# Interface replacements in a nanobody designed against a Blautia serine aminopeptidase

The target was a serine aminopeptidase S33 domain-containing protein from Blautia, possibly a single domain of it. Its site comprised several loops, a methionine-rich helical surface and a strand edge.

Target sequence: MNIAKIHVWKVPVLLYGDLADRVLIYIHGQGGRKEEAESFAEIATNYGWQVISVDLPEHGERKDKARFVPWEIIPELQKIMKSAKENWKVIGIYACSIGAYFSIQAFQNTKPDICLLVSPVLDMEDMISNMMLQAQVTEEQLKERQEIKTETGVVLSCKYLCWVREHPVKSICKETNILYGTQDEMIPYKIVKKFSEENNCRLNFVENGQPWLHTDREAVAMRKWEQTVLEESRSIIPNK

Starting nanobody: EVQLVESGGGLVQAGGSLRLSCVASGISLGYKPMAWYRQPPGNERDWVATIGWAGIKYADSVKGRFTVSRDNAKNTLYLQMNSLEPEDTATYYCWDFQEDIWGQGTLVTVSS

Backbone model:
């Protein structure tokens, strides 16, 4: 599989696969990087897709001052999408966890042709509220202190919470596919189910799948799901 | 380059406590999801706990007895183990599963 290092604007990107008229933009979650897309790209290139995988702010090879927050990430993703529209006819998204949250926010007006979302964060306010509960941080404390460091290493931010409340999640594309672990207590099933029903998503499960879907068994299930989605997409997404 | 080094293992009597450390170099642990695993003698590695940006999850066998935390100033992940039982005897590892990097492990032996 051909792999090239490029930049889109100032964002480090890996381009996987030989020239095609279809691209999947791979967006990692917290702690990830652009190289993690390689296993998915091996599958996607067999189905006639190229893959571009990006380093989000504070991740991978990023050495700039950009921060891992929606108001800095979303504009970068929108620039990446603009570049993709200039170079490919069919554009899909592969997004993991919080990367899915950023992608939905960034692409709500662009409407990618297909989305593959893995353990997606779909209600960021609920996510932040649970993190505050676990850290024993009240909204009053967060408003007073503005930023509070937690035992998980994440900094709780009043600005972030306010931003999330002002920017509700909307639909992203017509052909949305979700992979969800049945033992995932970090992302509540009821939130994923509601989003799936409201947006006519194809919801698939990893039986006994844990948060982060990181075991060998979970990885095998993930590969099988990726193959199934891309195989089925041949009959739904126009070739041209 | 990322390296993970565990320490704090040793011999302890049943009912005792130990605190394990995993010191990282070459990467900041601040927001990375990390896992603790253990390998009992003659057995496969068992999941113990995962800590991420959104929360912590524990295996049922250690829930209520073990606690995971981080100290970002020291770039260190901790596993506090209380009420230890002979079945907790194992080599304990920290794992960066996104980079697929393991520490060398630290041995915990719980005598009856």
């Amino acid at each position: 599989m051909n792999i090239a290092k490029i930049h889109v604007w100032k964002v480090p990107v890996l381009l996987y696969g030989d020239l095609a008229d279809r691209v999947l933009i791979y967006i990692h979650g917290q702690g990830g990087r652009k190289e993690e897309a390689e296993s998915f790209a091996e599958i996607a290139t067999n189905y006639g897709w190229q893959v571009i995988s990006v380093d989000l702010p504070e991740h991978g090879e990023r050495k700039d001052k950009a921060r891992f927050v929606p108001w800095e990430i979303i504009p970068e993703l929108q620039k990446i999408m603009k570049s993709a529209k200039e170079n490919w006819k069919v554009i899909g998204i592969y997004a993991c966890s919080i990367g899915a949250y950023f992608s939905i926010q960034a692409f709500q007006n662009t409407k990618p042709d297909i989305c593959l979302l893995v353990s997606p964060v779909l209600d960021m306010e609920d996510m932040i509220s649970n993190m505050m509960l676990q850290a024993q941080v009240t909204e009053e404390q967060l408003k007073e202190r503005q930023e509070i460091k937690t035992e998980t290493g994440v900094v709780l931010s009043c600005k972030y919470l306010c931003w999330v409340r002002e920017h509700p999640v909307k639909s992203i594309c017509k052909e949305t596919n979700i992979l969800y672990g049945t033992q995932d207590e970090m992302i509540p099933y009821k939130i994923v189910k509601k989003f799936s029903e409201e947006n006519n998503c194809r919801l698939n499960f990893v039986e006994n799948g844990q948060p982060w879907l990181h075991t060998d068994r979970e990885a095998v299930a993930m590969r099988k799901w990726e193959q199934t989605v891309l195989e089925e997409s041949r009959s739904i997404i126009p070739n041209k | 380059e990322v390296q993970l080094v565990e320490s704090g293992g040793g011999l302890v009597q049943a009912g005792g406590s130990l605190r394990l450390s995993c010191v990282a170099s070459g990467i900041s642990l601040g927001y990375k999801p990390m896992a603790w695993y253990r390998q009992p003698p003659g057995n496969e590695r068992d999941w113990v706990a995962t800590i991420g940006w959104a929360g912590i999850k524990y295996a049922d066998s250690v829930k209520g007895r073990f606690t995971v935390s981080r100290d970002n100033a020291k770039n260190t992940l901790y596993l506090q183990m209380n009420s230890l039982e002979p079945e907790d005897t194992a080599t304990y590892y920290c794992w960066d599963f996104q980079e697929d990097i393991w520490g060398q492990g630290t041995l915990v032996t719980v005598s009856s």

All structures and binding changes were computed predictions, not measurements. Numbering is sequential along each chain, without an antibody scheme. Each step modified the baseline, the best design up to that point.

## Step 1. P33Y+G52D

Binder Pro33 in CDR1 lay against target Trp212, while Gly52 in CDR2 grazed Thr152 and Trp212. The variant was predicted to bind more weakly and was dropped. It could not be placed reliably; added bulk or a poorly solvated charge beside Trp212 may have been responsible.

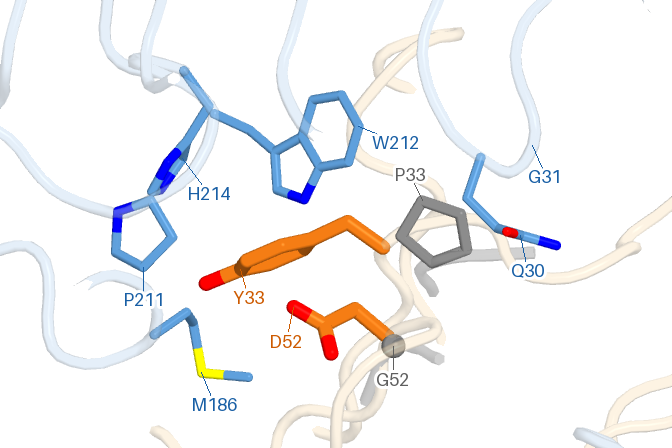
P33Y+G52D near target Met186 and Trp212, with old side chains gray, new ones orange and target residues blue. In every panel, a dashed line is a polar contact in that particular model; a bond that most other predictions lack is treated as absent in the text.

## Step 2. I51L+A54Y

In CDR2, Ile51 contacted target Thr152 and Ala54 contacted Met127. Predicted affinity was essentially unchanged, and the baseline stood. Leu51 preserved its contact, while Tyr54 reached target Met127, Met131 and Met186, so broader contact did not automatically bring a benefit.

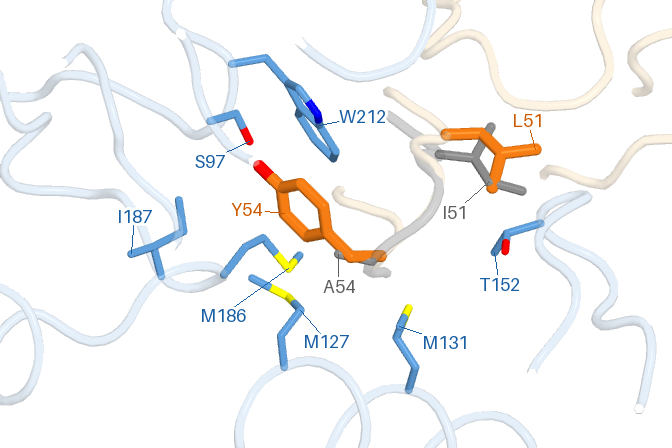
I51L+A54Y with target Met127, Met131, Thr152 and Met186.

## Step 3. F97H

Phe97 in CDR3 rested on target Trp212 and His214. This replacement was expected to reduce affinity and was not kept. No dependable pose emerged, but in this background the smaller, more polar ring may have supported the aromatic packing less well.

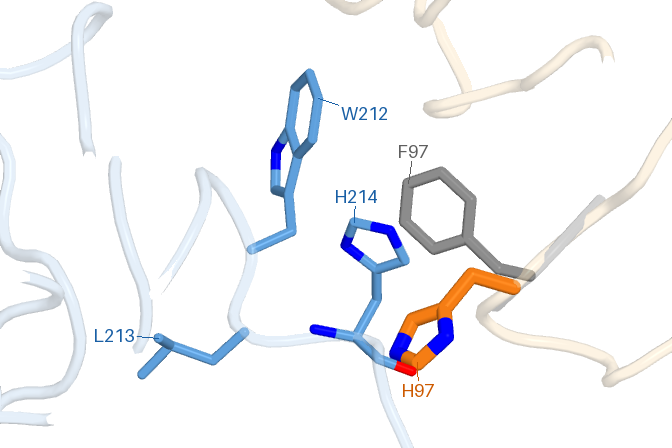
F97H beside target Trp212 and His214.

## Step 4. Y31F+F97Y

Tyr31 in CDR1 packed against target Gln30, and Phe97 against Trp212 and His214. Together the replacements gave a weaker predicted binder, which was set aside. One removed a hydroxyl and the other added one, but the uncertain pose left their effects unresolved.

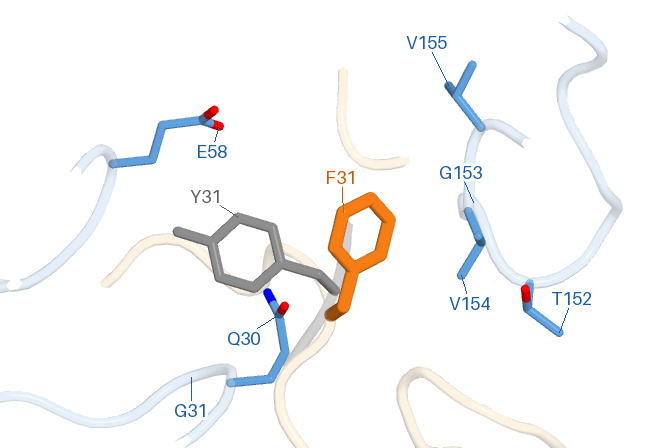
Y31F with target Gln30, Gly153, Val154 and Val155.

## Step 5. W53L+Q98S

Trp53 in CDR2 occupied a largely hydrophobic pocket formed by target Gln30, Ile98, Met124, Met127, Met131 and Val154. Binder Gln98 hydrogen-bonded to the target's Gln30 backbone and touched Gly31. Weaker binding was predicted, leaving the baseline in place. The pose was unreliable, although leucine plausibly underfilled the pocket.

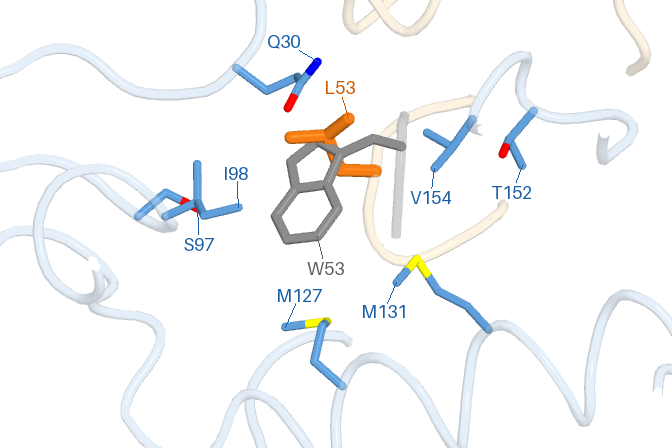
W53L, overlaid on the earlier pose, among target Ile98, Met127, Met131 and Val154.

## Step 6. G52H+G55W+E99R

The CDR2 glycines made only marginal target contacts, Gly52 with Thr152 and Trp212, and Gly55 with Gln134 and Trp212. Glu99 in CDR3 formed a salt bridge with target Arg33. The combination was expected to enhance affinity and became the baseline.

His52 packed against target Met186 and Trp212, and Trp55 covered Met127, Asn130, Met131 and Met186. Arg99 hydrogen-bonded to the target's Gly31 backbone but brought a like charge near Arg33. Binder Lys57 gained a salt bridge to target Glu185, while Lys32 and Lys57 each lost a backbone hydrogen bond. Filling space beside the methionines may have outweighed the repulsion, though no replacement was isolated.

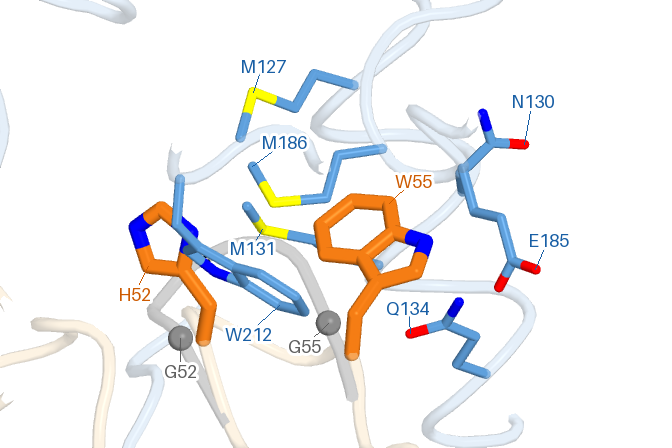
G52H+G55W with target Met127, Met131, Met186 and Trp212.

## Step 7. Y31H+K32E

Tyr31 now touched target Gln30, Gly153 and Val154 and hydrogen-bonded to the Val155 backbone; binder Lys32 lay against target Gly31. Predicted to bind more tightly, this variant was carried forward.

His31 hydrogen-bonded to target Gln30 and Glu58 and packed against His59 and Phe68, whereas Glu32 scarcely reached the target. Binder Gln98 gained a hydrogen bond to target Glu36, and Arg99 lost its own to Gly31. Imidazole can both donate and accept hydrogen bonds, which probably suited this polar patch, but Glu32 may also have contributed.

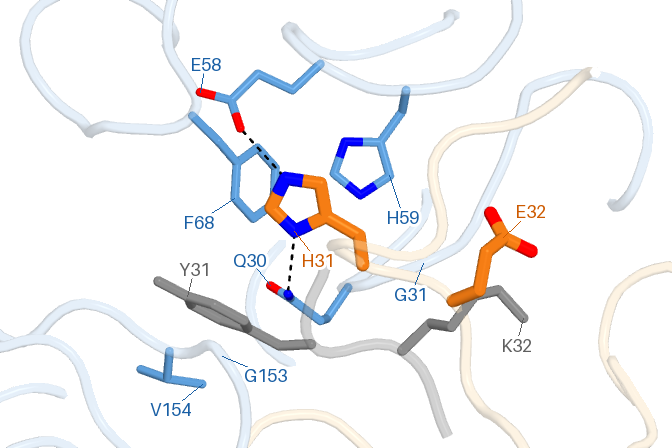
Y31H+K32E near target Gln30, Glu58, His59 and Phe68.

## Step 8. W53R+Q98Y

Trp53 sat in its pocket, now including target Met186, while Gln98 contacted target Glu36 and Trp212. The pair was expected to reduce affinity sharply and was discarded. No credible pose was found. Burying a charge among methionines would be costly, although Tyr98 could have shared the blame.

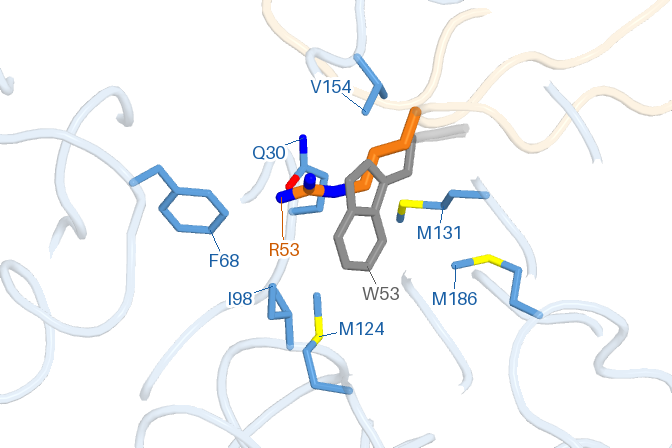
W53R, overlaid on the earlier pose, among target Ile98, Met124, Met131 and Met186.

## Step 9. W53T

Trp53, contacting target Gln30, Ile98 and four methionines, was here replaced alone. The variant was expected to be a weaker binder, so tryptophan stayed. Thr53 hydrogen-bonded to target Gln30 but retained only Met131 among the hydrophobic partners. A polar contact apparently could not make up for the indole's buried surface.

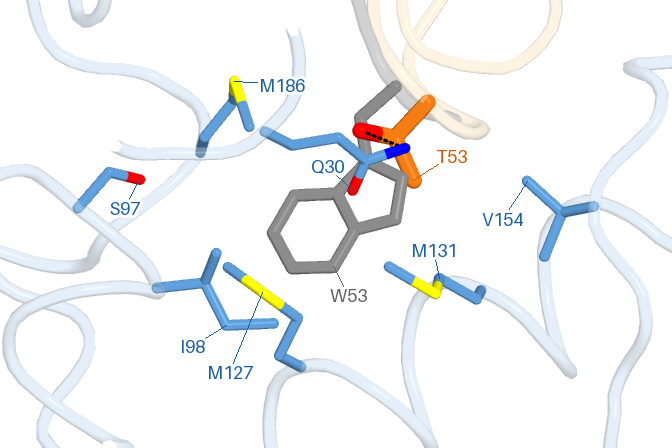
W53T with target Gln30, Ile98, Met127 and Met131.

## Step 10. F97Q

By this stage, Phe97 packed only against target His214. The replacement was predicted to tighten binding and was adopted. Gln97 merely brushed target Trp212 and His214, and binder Gln98 lost its packing against Trp212. These contacts did not explain the gain.

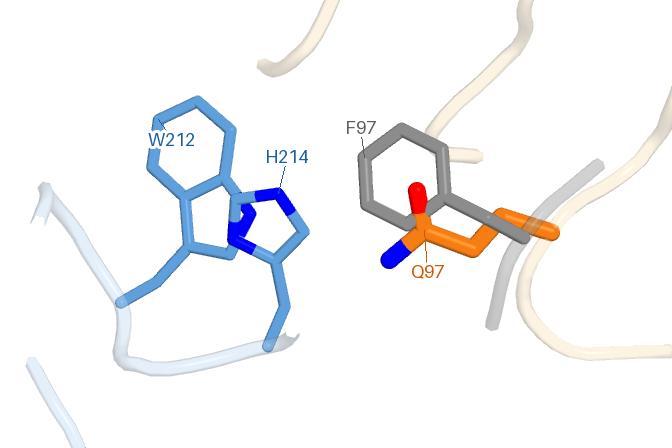
F97Q beside target Trp212 and His214.

## Step 11. A54H+Q98N

Ala54 touched target Met131, and Gln98 hydrogen-bonded to target Glu36. A stronger binder was predicted, and both replacements entered the baseline.

His54 lay across target Met127 and Met131, with its backbone hydrogen-bonded to Gln134. Asn98 bonded to the target's Gly31 backbone. Binder Trp55 gave up the two methionines and gained a hydrogen bond to target Glu185, while Trp53 reached Val121. Since Tyr54 had brought no evident benefit, this rearrangement or the shorter amide may have mattered more than simply adding a ring.

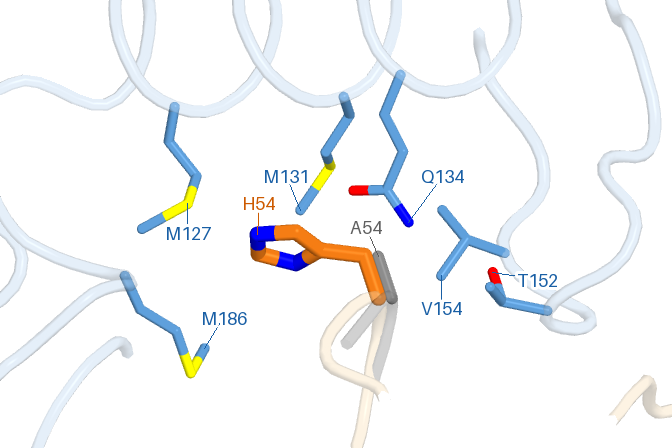
A54H with target Met127, Met131 and Gln134.

## Step 12. H52S+Q97W

His52 packed against target Gln30 and Trp212 and hydrogen-bonded to the Gln30 backbone; Gln97 only skimmed Trp212 and His214. The variant was predicted to bind much more weakly and was abandoned. Its placement was doubtful. Serine may have left a gap, or tryptophan may have crowded the target's rings.

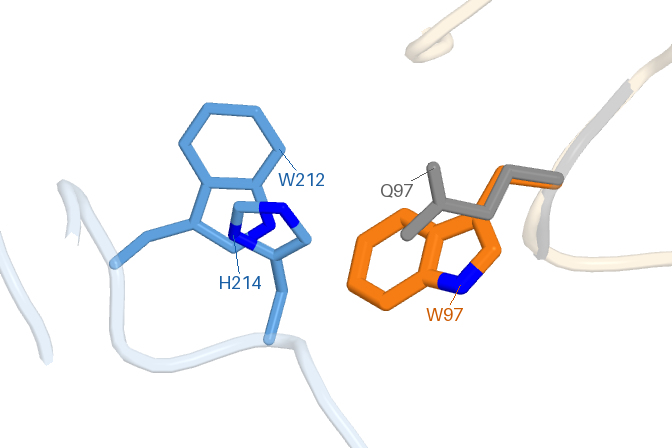
Q97W, overlaid on the earlier pose, beside target Trp212 and His214.

## Step 13. I51L+Q97H

Ile51 rested on target Thr152, and Gln97 remained at the fringe of Trp212 and His214. This pair was expected to enhance affinity and was retained.

Leu51 kept the same partner. His97 packed against both target rings and hydrogen-bonded to the His214 backbone. Binder Trp55 also reached His214 and Pro33 gained target Gly31 and Trp212, though His52 lost its hydrogen bond. His97 was a plausible contributor, but was not isolated. Its opposite showing in step 3 suggested a dependence on the surrounding replacements.

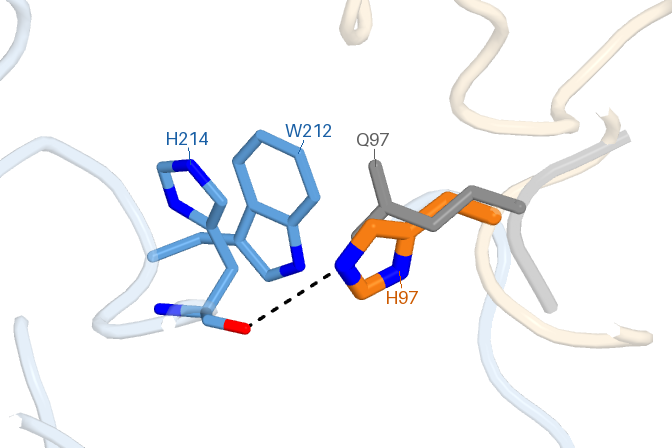
Q97H beside target Trp212 and His214.

## Step 14. H31G+H52G+R99D

His31 engaged target Gln30, Glu58, His59 and Phe68, His52 touched Gln30 and Trp212, and Arg99 lay against Arg33. Predicted binding was far weaker, and the baseline was kept. The complex could not be modelled with confidence. Losing both rings and loosening two loops probably outweighed any attraction between Asp99 and target Arg33.

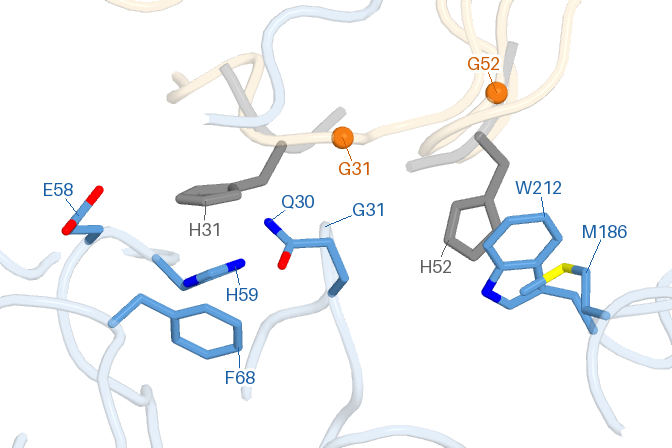
H31G+H52G with target Gln30, Glu58, Phe68 and Trp212.

## Final design and target preferences

The best design came from step 13 and carried Y31H+K32E+I51L+G52H+A54H+G55W+F97H+Q98N+E99R. It was predicted to bind far more tightly than the start, with a confidently modelled interface.

Final nanobody: EVQLVESGGGLVQAGGSLRLSCVASGISLGHEPMAWYRQPPGNERDWVATLHWHWIKYADSVKGRFTVSRDNAKNTLYLQMNSLEPEDTATYYCWDHNRDIWGQGTLVTVSS

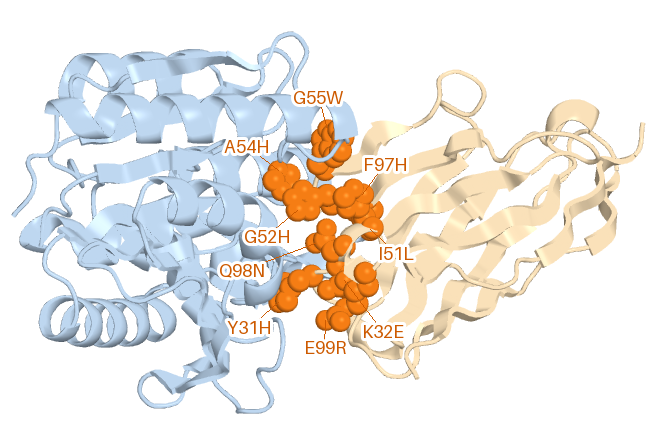
The final complex, with the target pale blue, the binder pale orange and side chains differing from the start as orange spheres.

The predictions favored a large hydrophobic ring at binder position 53, filling the target's methionine-lined pocket. Around it, they favored His52 against target Gln30 and Trp212, His54 on Met127 and Met131, and Trp55 between Glu185, Met186 and the Trp212 loop. Hydrogen-bonding side chains suited the polar margins: His31 at target Gln30 and Glu58, Asn98 at Gly31 and, in the remodelled interface, His97 at His214. Most of these preferences came from combined replacements. Framework Arg70 and Asn72, never varied, bonded to the target backbone from Glu151 to Gly153.

The predictions disfavored smaller or charged residues at binder position 53, and combinations that stripped the rings from 31 or 52 or enlarged 33 or 97. Overall, they favored filled space and well-placed hydrogen bonds, even in designs that gave up the salt bridge to target Arg33.